Designing a nanobody against a fructose-specific IIA component

This site on the fructose-specific IIA component of a bacterial phosphotransferase system poses a mixed chemical problem. Hydrophobic side chains lie among charged residues and exposed backbone, so a binder must cover greasy surface without stranding polar groups away from water.

Target sequence: MQLTQLINENLVNLNLKSSTKEEVIKELVSVLDENDRLLDRDALEKAVFEREKTFSTGIGMGVAIPHGKSSGVKQPSLVFGRKLEGIDFESTDGKPAKIFFLIAVPENSDAAHLKLLSKLSRSLMHEEIRNKLLEAKEKHEIIDILNQGGEL

Starting nanobody sequence: EVQLLESGGGLVQPGGSLRLSCAASGFTYGAGLMSWVRQAPGKGPEWVSGITWARGRTYYADSVKGRFTISRDNSKNTLYLQMNSLRAEDTAVYYCARIIPILDQILFLYRGQGTLVTVSS

Every structure and effect described here comes from computational prediction, not measurement. Numbering is sequential along each chain and follows no antibody scheme. All substitutions are in the binder, and each mutant is compared with the parent, the best design so far.

1. Gly30 in CDR1 grazes target Thr92 and Asp93, while Ile100 and Ile102 in CDR3 rest on target Ile59 and Ile65, respectively. Are p.Gly30Asn, p.Ile100Tyr and p.Ile102Val together expected to increase affinity? Result: No; a large decrease is expected. The mutant cannot be placed reliably on the target. Disturbed hydrophobic packing is plausible, but no single substitution can be blamed.

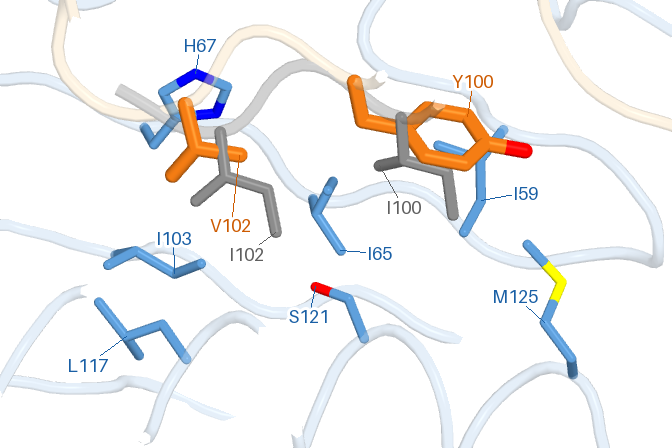
Substitutions p.Ile100Tyr and p.Ile102Val near target Ile59 and Ile65, with old side chains gray, new ones orange and target residues blue. Throughout, dashed lines are the polar contacts of just the one model drawn; a bond that most other predictions lack is treated as absent in the text.

2. Trp53 in CDR2 only brushes target Thr92. What does p.Trp53Glu do to the strength of the complex? Result: It is predicted to strengthen it, and this mutant becomes the parent. Glutamate makes the same marginal contact, and binder Ile102 loses its packing against target Ile65. These contacts do not explain the gain.

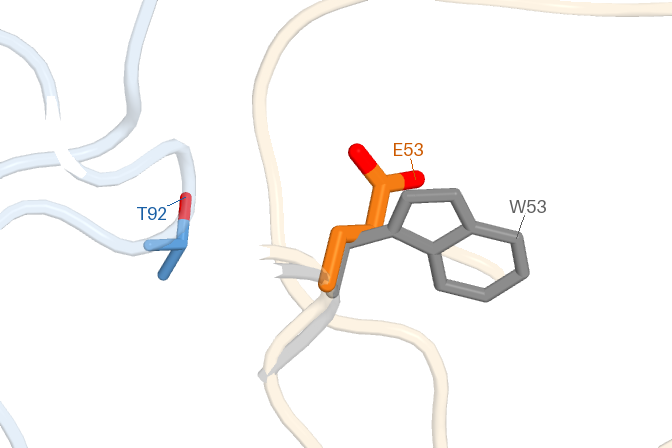
Substitution p.Trp53Glu beside target Thr92.

3. Ala31 in CDR1 touches target Ile59 and Met125. Ala54 in CDR2 shares a backbone hydrogen bond with target Thr92 and meets Asp93, while binder Ile102 rests on target Leu117. Is the mutant with p.Ala31Phe, p.Ala54Arg and p.Ile102Asp a poorer binder than the parent? Result: Yes, it is predicted to be poorer. Phe31 reaches more hydrophobic surface, but Arg54 loses the backbone bond and brings like charge near target Lys95. Asp102 trades packing for a hydrogen bond to target Ser118, and binder Leu103 loses its bond to target His67. These costs may outweigh any benefit from the ring.

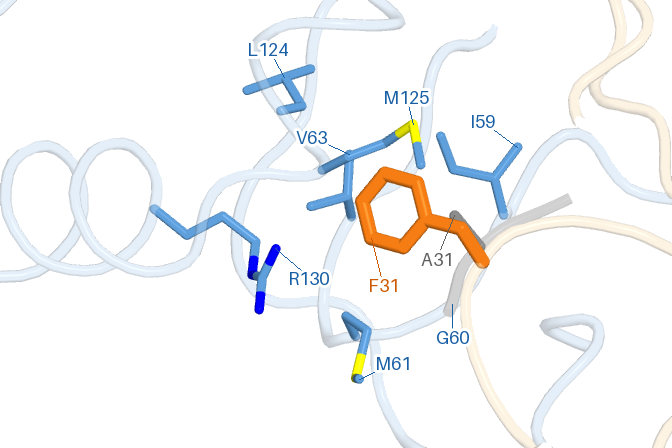
Substitution p.Ala31Phe among target Ile59, Met61, Val63, Leu124 and Met125.

4. Leu107 in CDR3 lies against target Ser118 and Arg122. If p.Leu107Phe is introduced, what happens to binding? Result: Predicted binding stays put, and the parent is kept. The ring packs only against target Ser118, and binder Phe108 loses its backbone hydrogen bond to target Arg122. The added bulk appears to buy nothing.

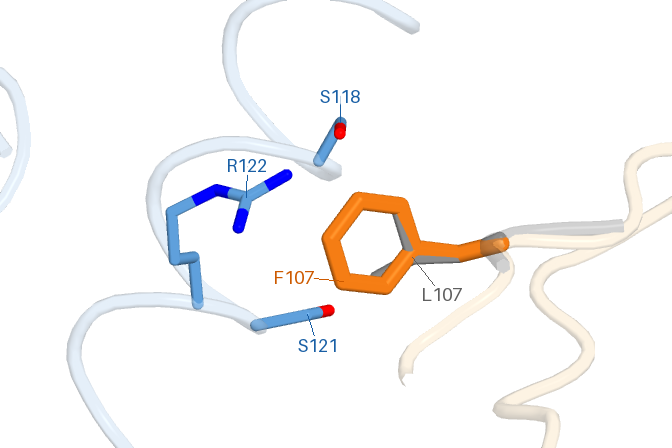
Substitution p.Leu107Phe beside target Ser118, Ser121 and Arg122.

5. Leu109 in CDR3 makes only glancing contact with target Arg122 and Met125. What verdict does p.Leu109Ser earn? Result: Unfavourable; computed binding goes down sharply. No dependable binding arrangement emerges. The leucine's light contacts do not explain so large an effect, though its nonpolar bulk may support the loop's shape.

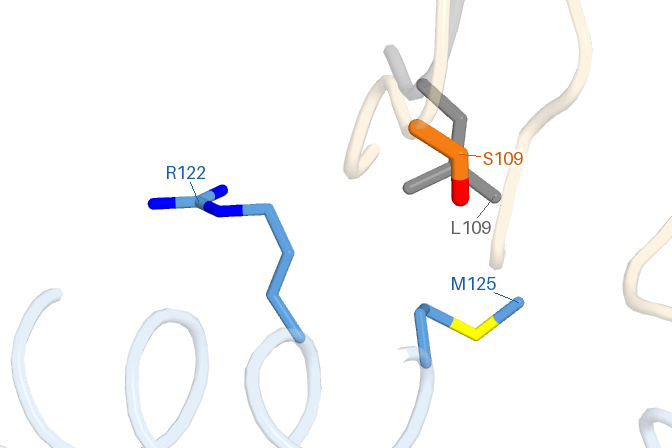
Substitution p.Leu109Ser near target Arg122 and Met125.

6. Binder Gly30 skims target Met61, Arg57 in CDR2 skims target Glu90, and binder Ile102 leans on target Leu117. What do p.Gly30Phe, p.Arg57Ser and p.Ile102Tyr together do to affinity? Result: They lower predicted affinity. Phe30 makes little contact and Ser57 none that lasts. Tyr102 spreads over target His67, Ile103, Leu114 and Leu117, while binder Ile100 loses its packing with target Met125. The tyrosine may shift CDR3, but its effect is not isolated.

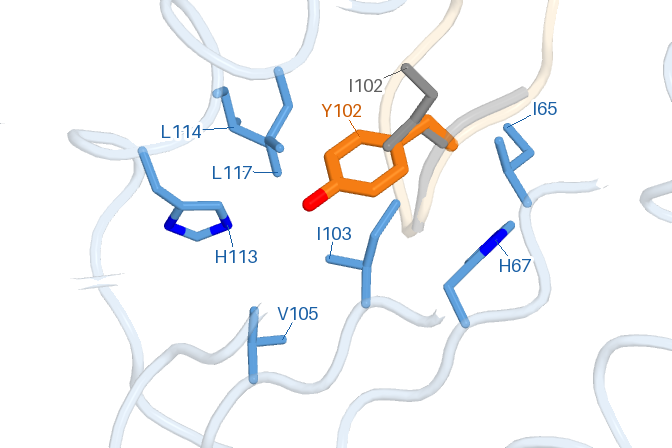
Substitution p.Ile102Tyr among target His67, Ile103, Leu114 and Leu117.

7. Binder Gly30 sits just within reach of target Met61. Is p.Gly30Met expected to increase affinity? Result: No; no change is expected, and the parent stays. Methionine only brushes target Ile59 and Met61, suggesting a rim position where a side chain buries little surface.

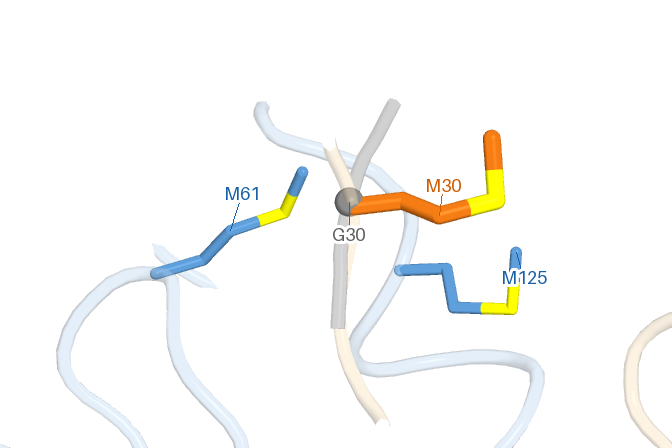
Substitution p.Gly30Met near target Met61 and Met125.

8. Tyr59 in CDR2 meets target Phe55, and binder Ile102 meets target Leu117. Leu103 in CDR3 covers target His67, Gly68, Val105 and Leu114, with a backbone hydrogen bond to that histidine. What do p.Tyr59Phe, p.Ile102Leu and p.Leu103Gln do to the strength of the complex? Result: They greatly weaken the modelled complex. Phe59 retains target Phe55, and Leu102 moves to target Ser118. Gln103 keeps the backbone bond but packs only against target Lys69. Lost nonpolar packing is a likely cause, although the substitutions cannot be separated.

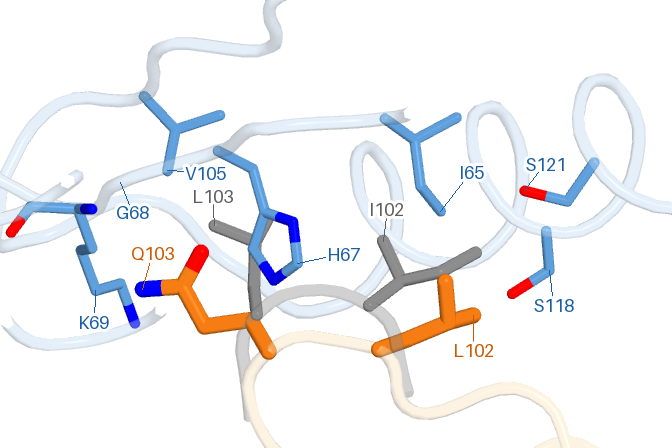
Substitutions p.Leu103Gln and p.Ile102Leu near target His67, Lys69, Val105 and Ser118.

9. Binder Leu109 lightly touches target Arg122 and Met125. Is the p.Leu109Asp mutant a poorer binder than the parent? Result: Yes, it is predicted to be far poorer. The complex has no trustworthy geometry. Aspartate could in principle pair with the arginine, but, as with serine, losing hydrophobic bulk seems to matter more.

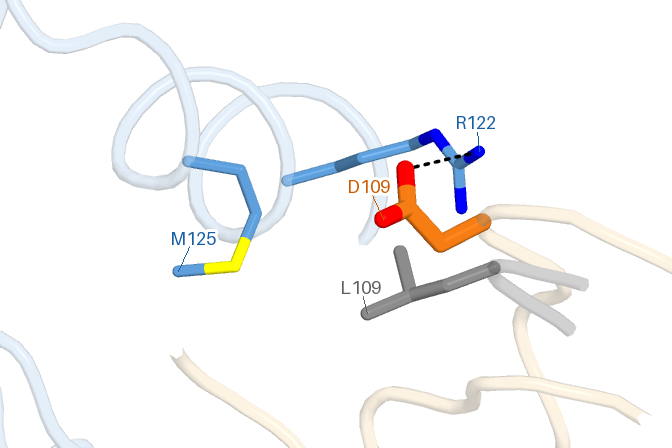
Substitution p.Leu109Asp near target Arg122 and Met125.

10. Binder Ala31 rests against target Ile59 and Met125. What happens to binding with p.Ala31Leu? Result: Predicted binding increases, and this mutant becomes the parent. Leucine keeps those partners and adds target Met61, Val63 and Leu124, probably filling a hydrophobic hollow that alanine leaves partly empty. Binder Tyr110 also replaces Ile100 against target Met125.

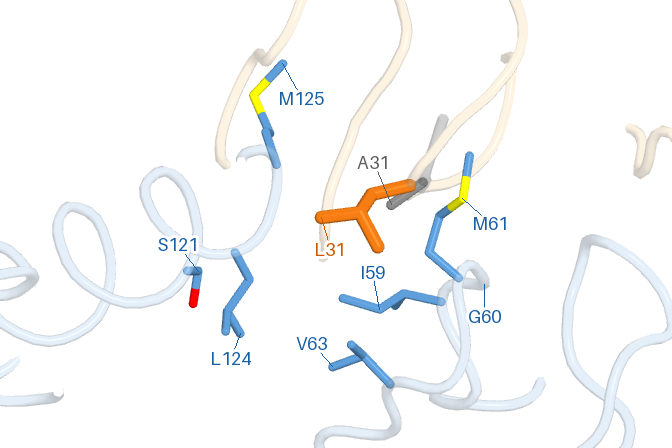
Substitution p.Ala31Leu among target Ile59, Met61, Val63, Leu124 and Met125.

11. In CDR3, Pro101 contacts target Arg51 and Phe55, Leu107 contacts target Ser118 and Ser121, and Tyr110 contacts target Met125. What is the verdict on p.Pro101Leu, p.Leu107Phe and p.Tyr110His together? Result: Favourable; computed binding goes up, and all three are carried forward. Leu101 keeps target Phe55 and gains a backbone hydrogen bond to Arg51. Phe107 rests on target Ser118, His110 grazes target Met125, and binder Ile102 shifts onto target Ile65 and His67. Removing proline may let the loop settle differently, but no substitution earns sole credit.

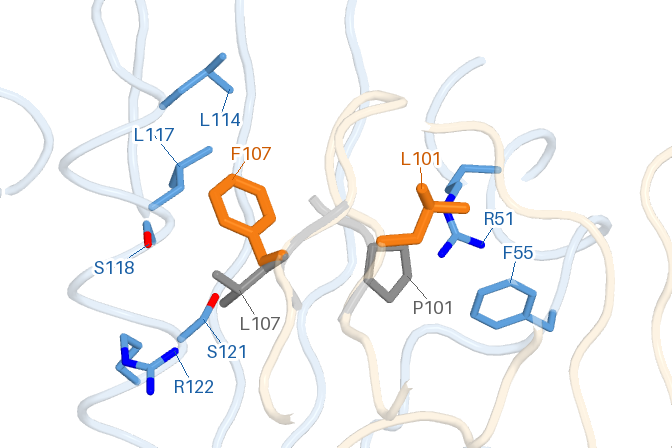
Substitutions p.Pro101Leu and p.Leu107Phe near target Arg51, Phe55, Ser118 and Ser121.

12. Binder Leu101 lies on target Phe55 and bonds through its backbone to target Arg51. What does p.Leu101Lys do to affinity? Result: It leaves predicted affinity unchanged, so leucine stays. Both contacts survive, probably because lysine's hydrocarbon stem can stand in for leucine.

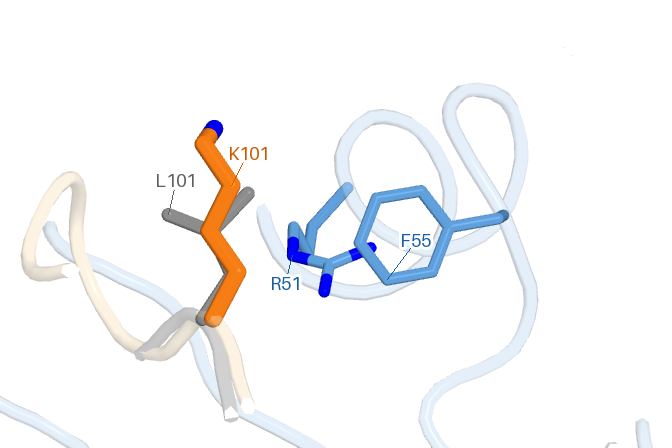
Substitution p.Leu101Lys beside target Arg51 and Phe55.

13. Thr52 in CDR2 sits against target Thr92. Is p.Thr52Gln expected to increase affinity? Result: No; no change is expected, and threonine stays. Glutamine keeps that contact and adds a hydrogen bond to the backbone of target Glu90, which may merely replace a bond to water.

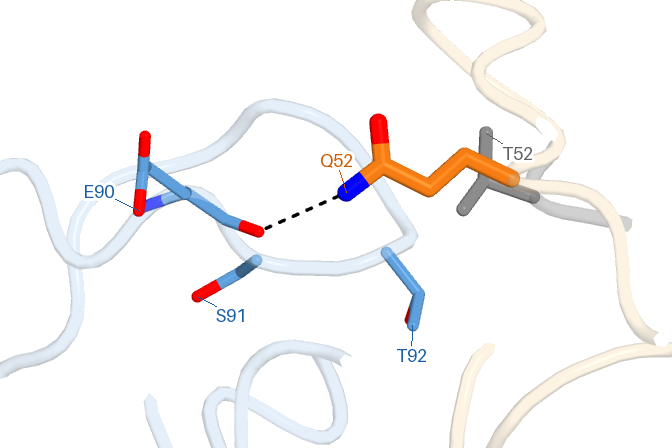
Substitution p.Thr52Gln beside target Glu90, Ser91 and Thr92.

14. Tyr29 in CDR1 scarcely reaches target Met61. What does p.Tyr29Trp do to the strength of the complex? Result: Nothing notable is predicted, and the parent stands. Tryptophan's contact is equally faint, so either ring probably lies outside the main interface.

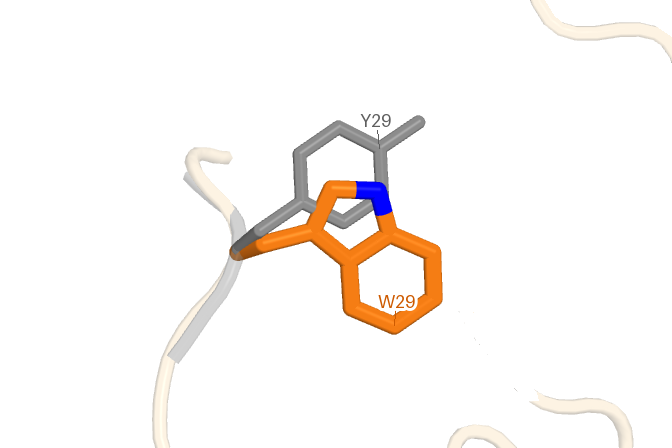
Substitution p.Tyr29Trp, with no target residue close enough to be drawn.

15. Binder Leu103 now covers target His67, Gly68, Lys69 and Val105, with its backbone still bonded to the histidine. Is the p.Leu103Trp mutant a poorer binder than the parent? Result: No, it is predicted to be equivalent, and leucine is retained. Tryptophan preserves all these contacts, suggesting room for a larger hydrophobic group but no reward for it.

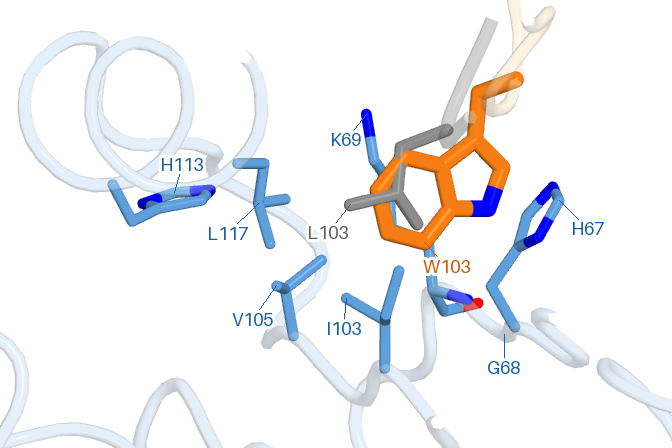
Substitution p.Leu103Trp among target His67, Gly68, Lys69 and Val105.

16. Binder Leu101 engages target Phe55 by packing and Arg51 by a backbone hydrogen bond. If p.Leu101Gly is introduced, what happens to binding? Result: Predicted binding decreases steeply. The mutant finds no reliable placement. Glycine removes the side chain and adds flexibility, and either change could unsettle CDR3.

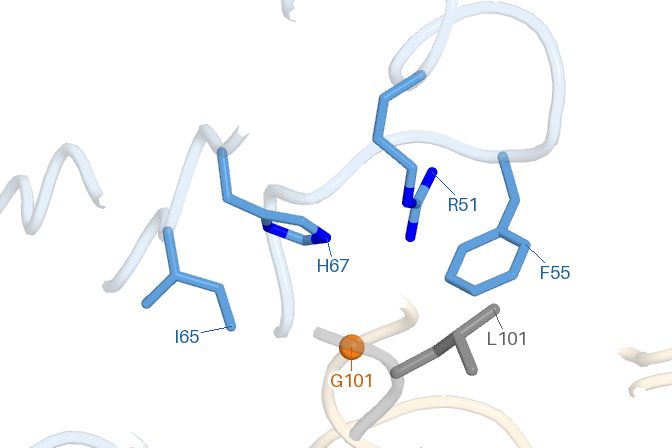
Substitution p.Leu101Gly near target Arg51, Phe55, Ile65 and His67.

17. Binder Leu109 now rests against target Met125. What verdict does p.Leu109Trp earn? Result: Neutral; computed binding is flat, and the parent is kept. Tryptophan extends the contact to target Ser121 and Arg122. Taken with serine and aspartate, this suggests that the position needs hydrophobic bulk and that leucine supplies enough.

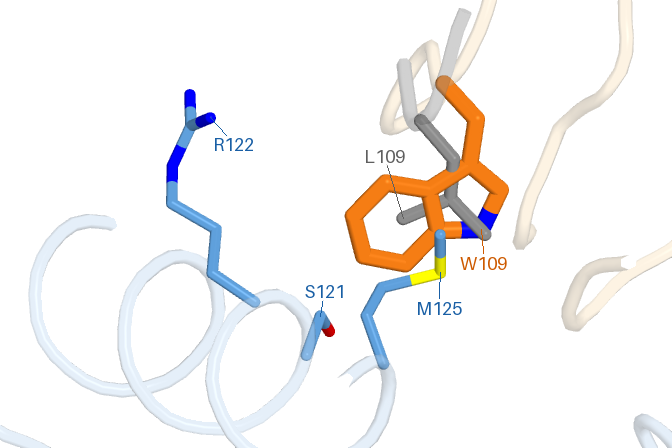
Substitution p.Leu109Trp beside target Ser121, Arg122 and Met125.

The best design overall is mutant 11, carrying p.Ala31Leu, p.Trp53Glu, p.Pro101Leu, p.Leu107Phe and p.Tyr110His. It is predicted to bind far better than the starting nanobody, with moderate confidence in the modelled interface.

Final sequence: EVQLLESGGGLVQPGGSLRLSCAASGFTYGLGLMSWVRQAPGKGPEWVSGITEARGRTYYADSVKGRFTISRDNSKNTLYLQMNSLRAEDTAVYYCARIILILDQIFFLHRGQGTLVTVSS

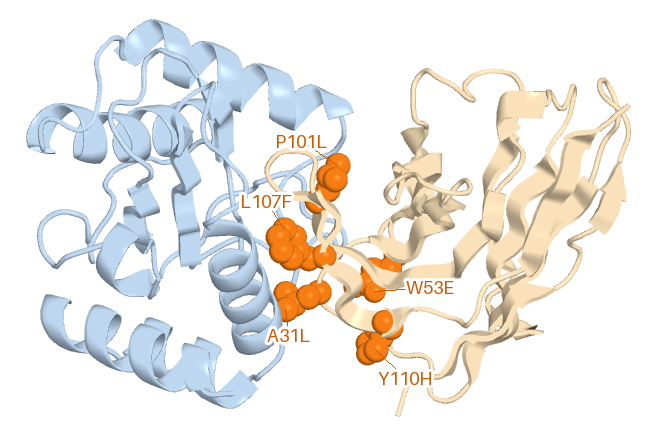
The final complex, with the target pale blue, the binder pale orange and side chains that differ from the start as orange spheres.

The predictions favour a binder that combines hydrophobic packing with backbone hydrogen bonds, here to target Arg51, Ile59, His67, Thr92 and Arg122. Leucine at binder position 31 suits the patch around target Ile59, Met61 and Met125, while binder Leu33, Trp47, Tyr59 and Leu101 gather around target Phe55. In the binder, position 101 accepts leucine or lysine, and positions 103 and 109 accept leucine or tryptophan. Glutamate is preferred to tryptophan at 53, for unclear reasons.

The predictions argue against glycine at binder position 101 and serine or aspartate at 109. More tentatively, because the evidence comes from combined substitutions, they favour keeping Ile100 and Ile102 and avoiding arginine at 54 and glutamine at 103. Extra bulk alone at 29, 30, 52 or 107 brings no expected gain.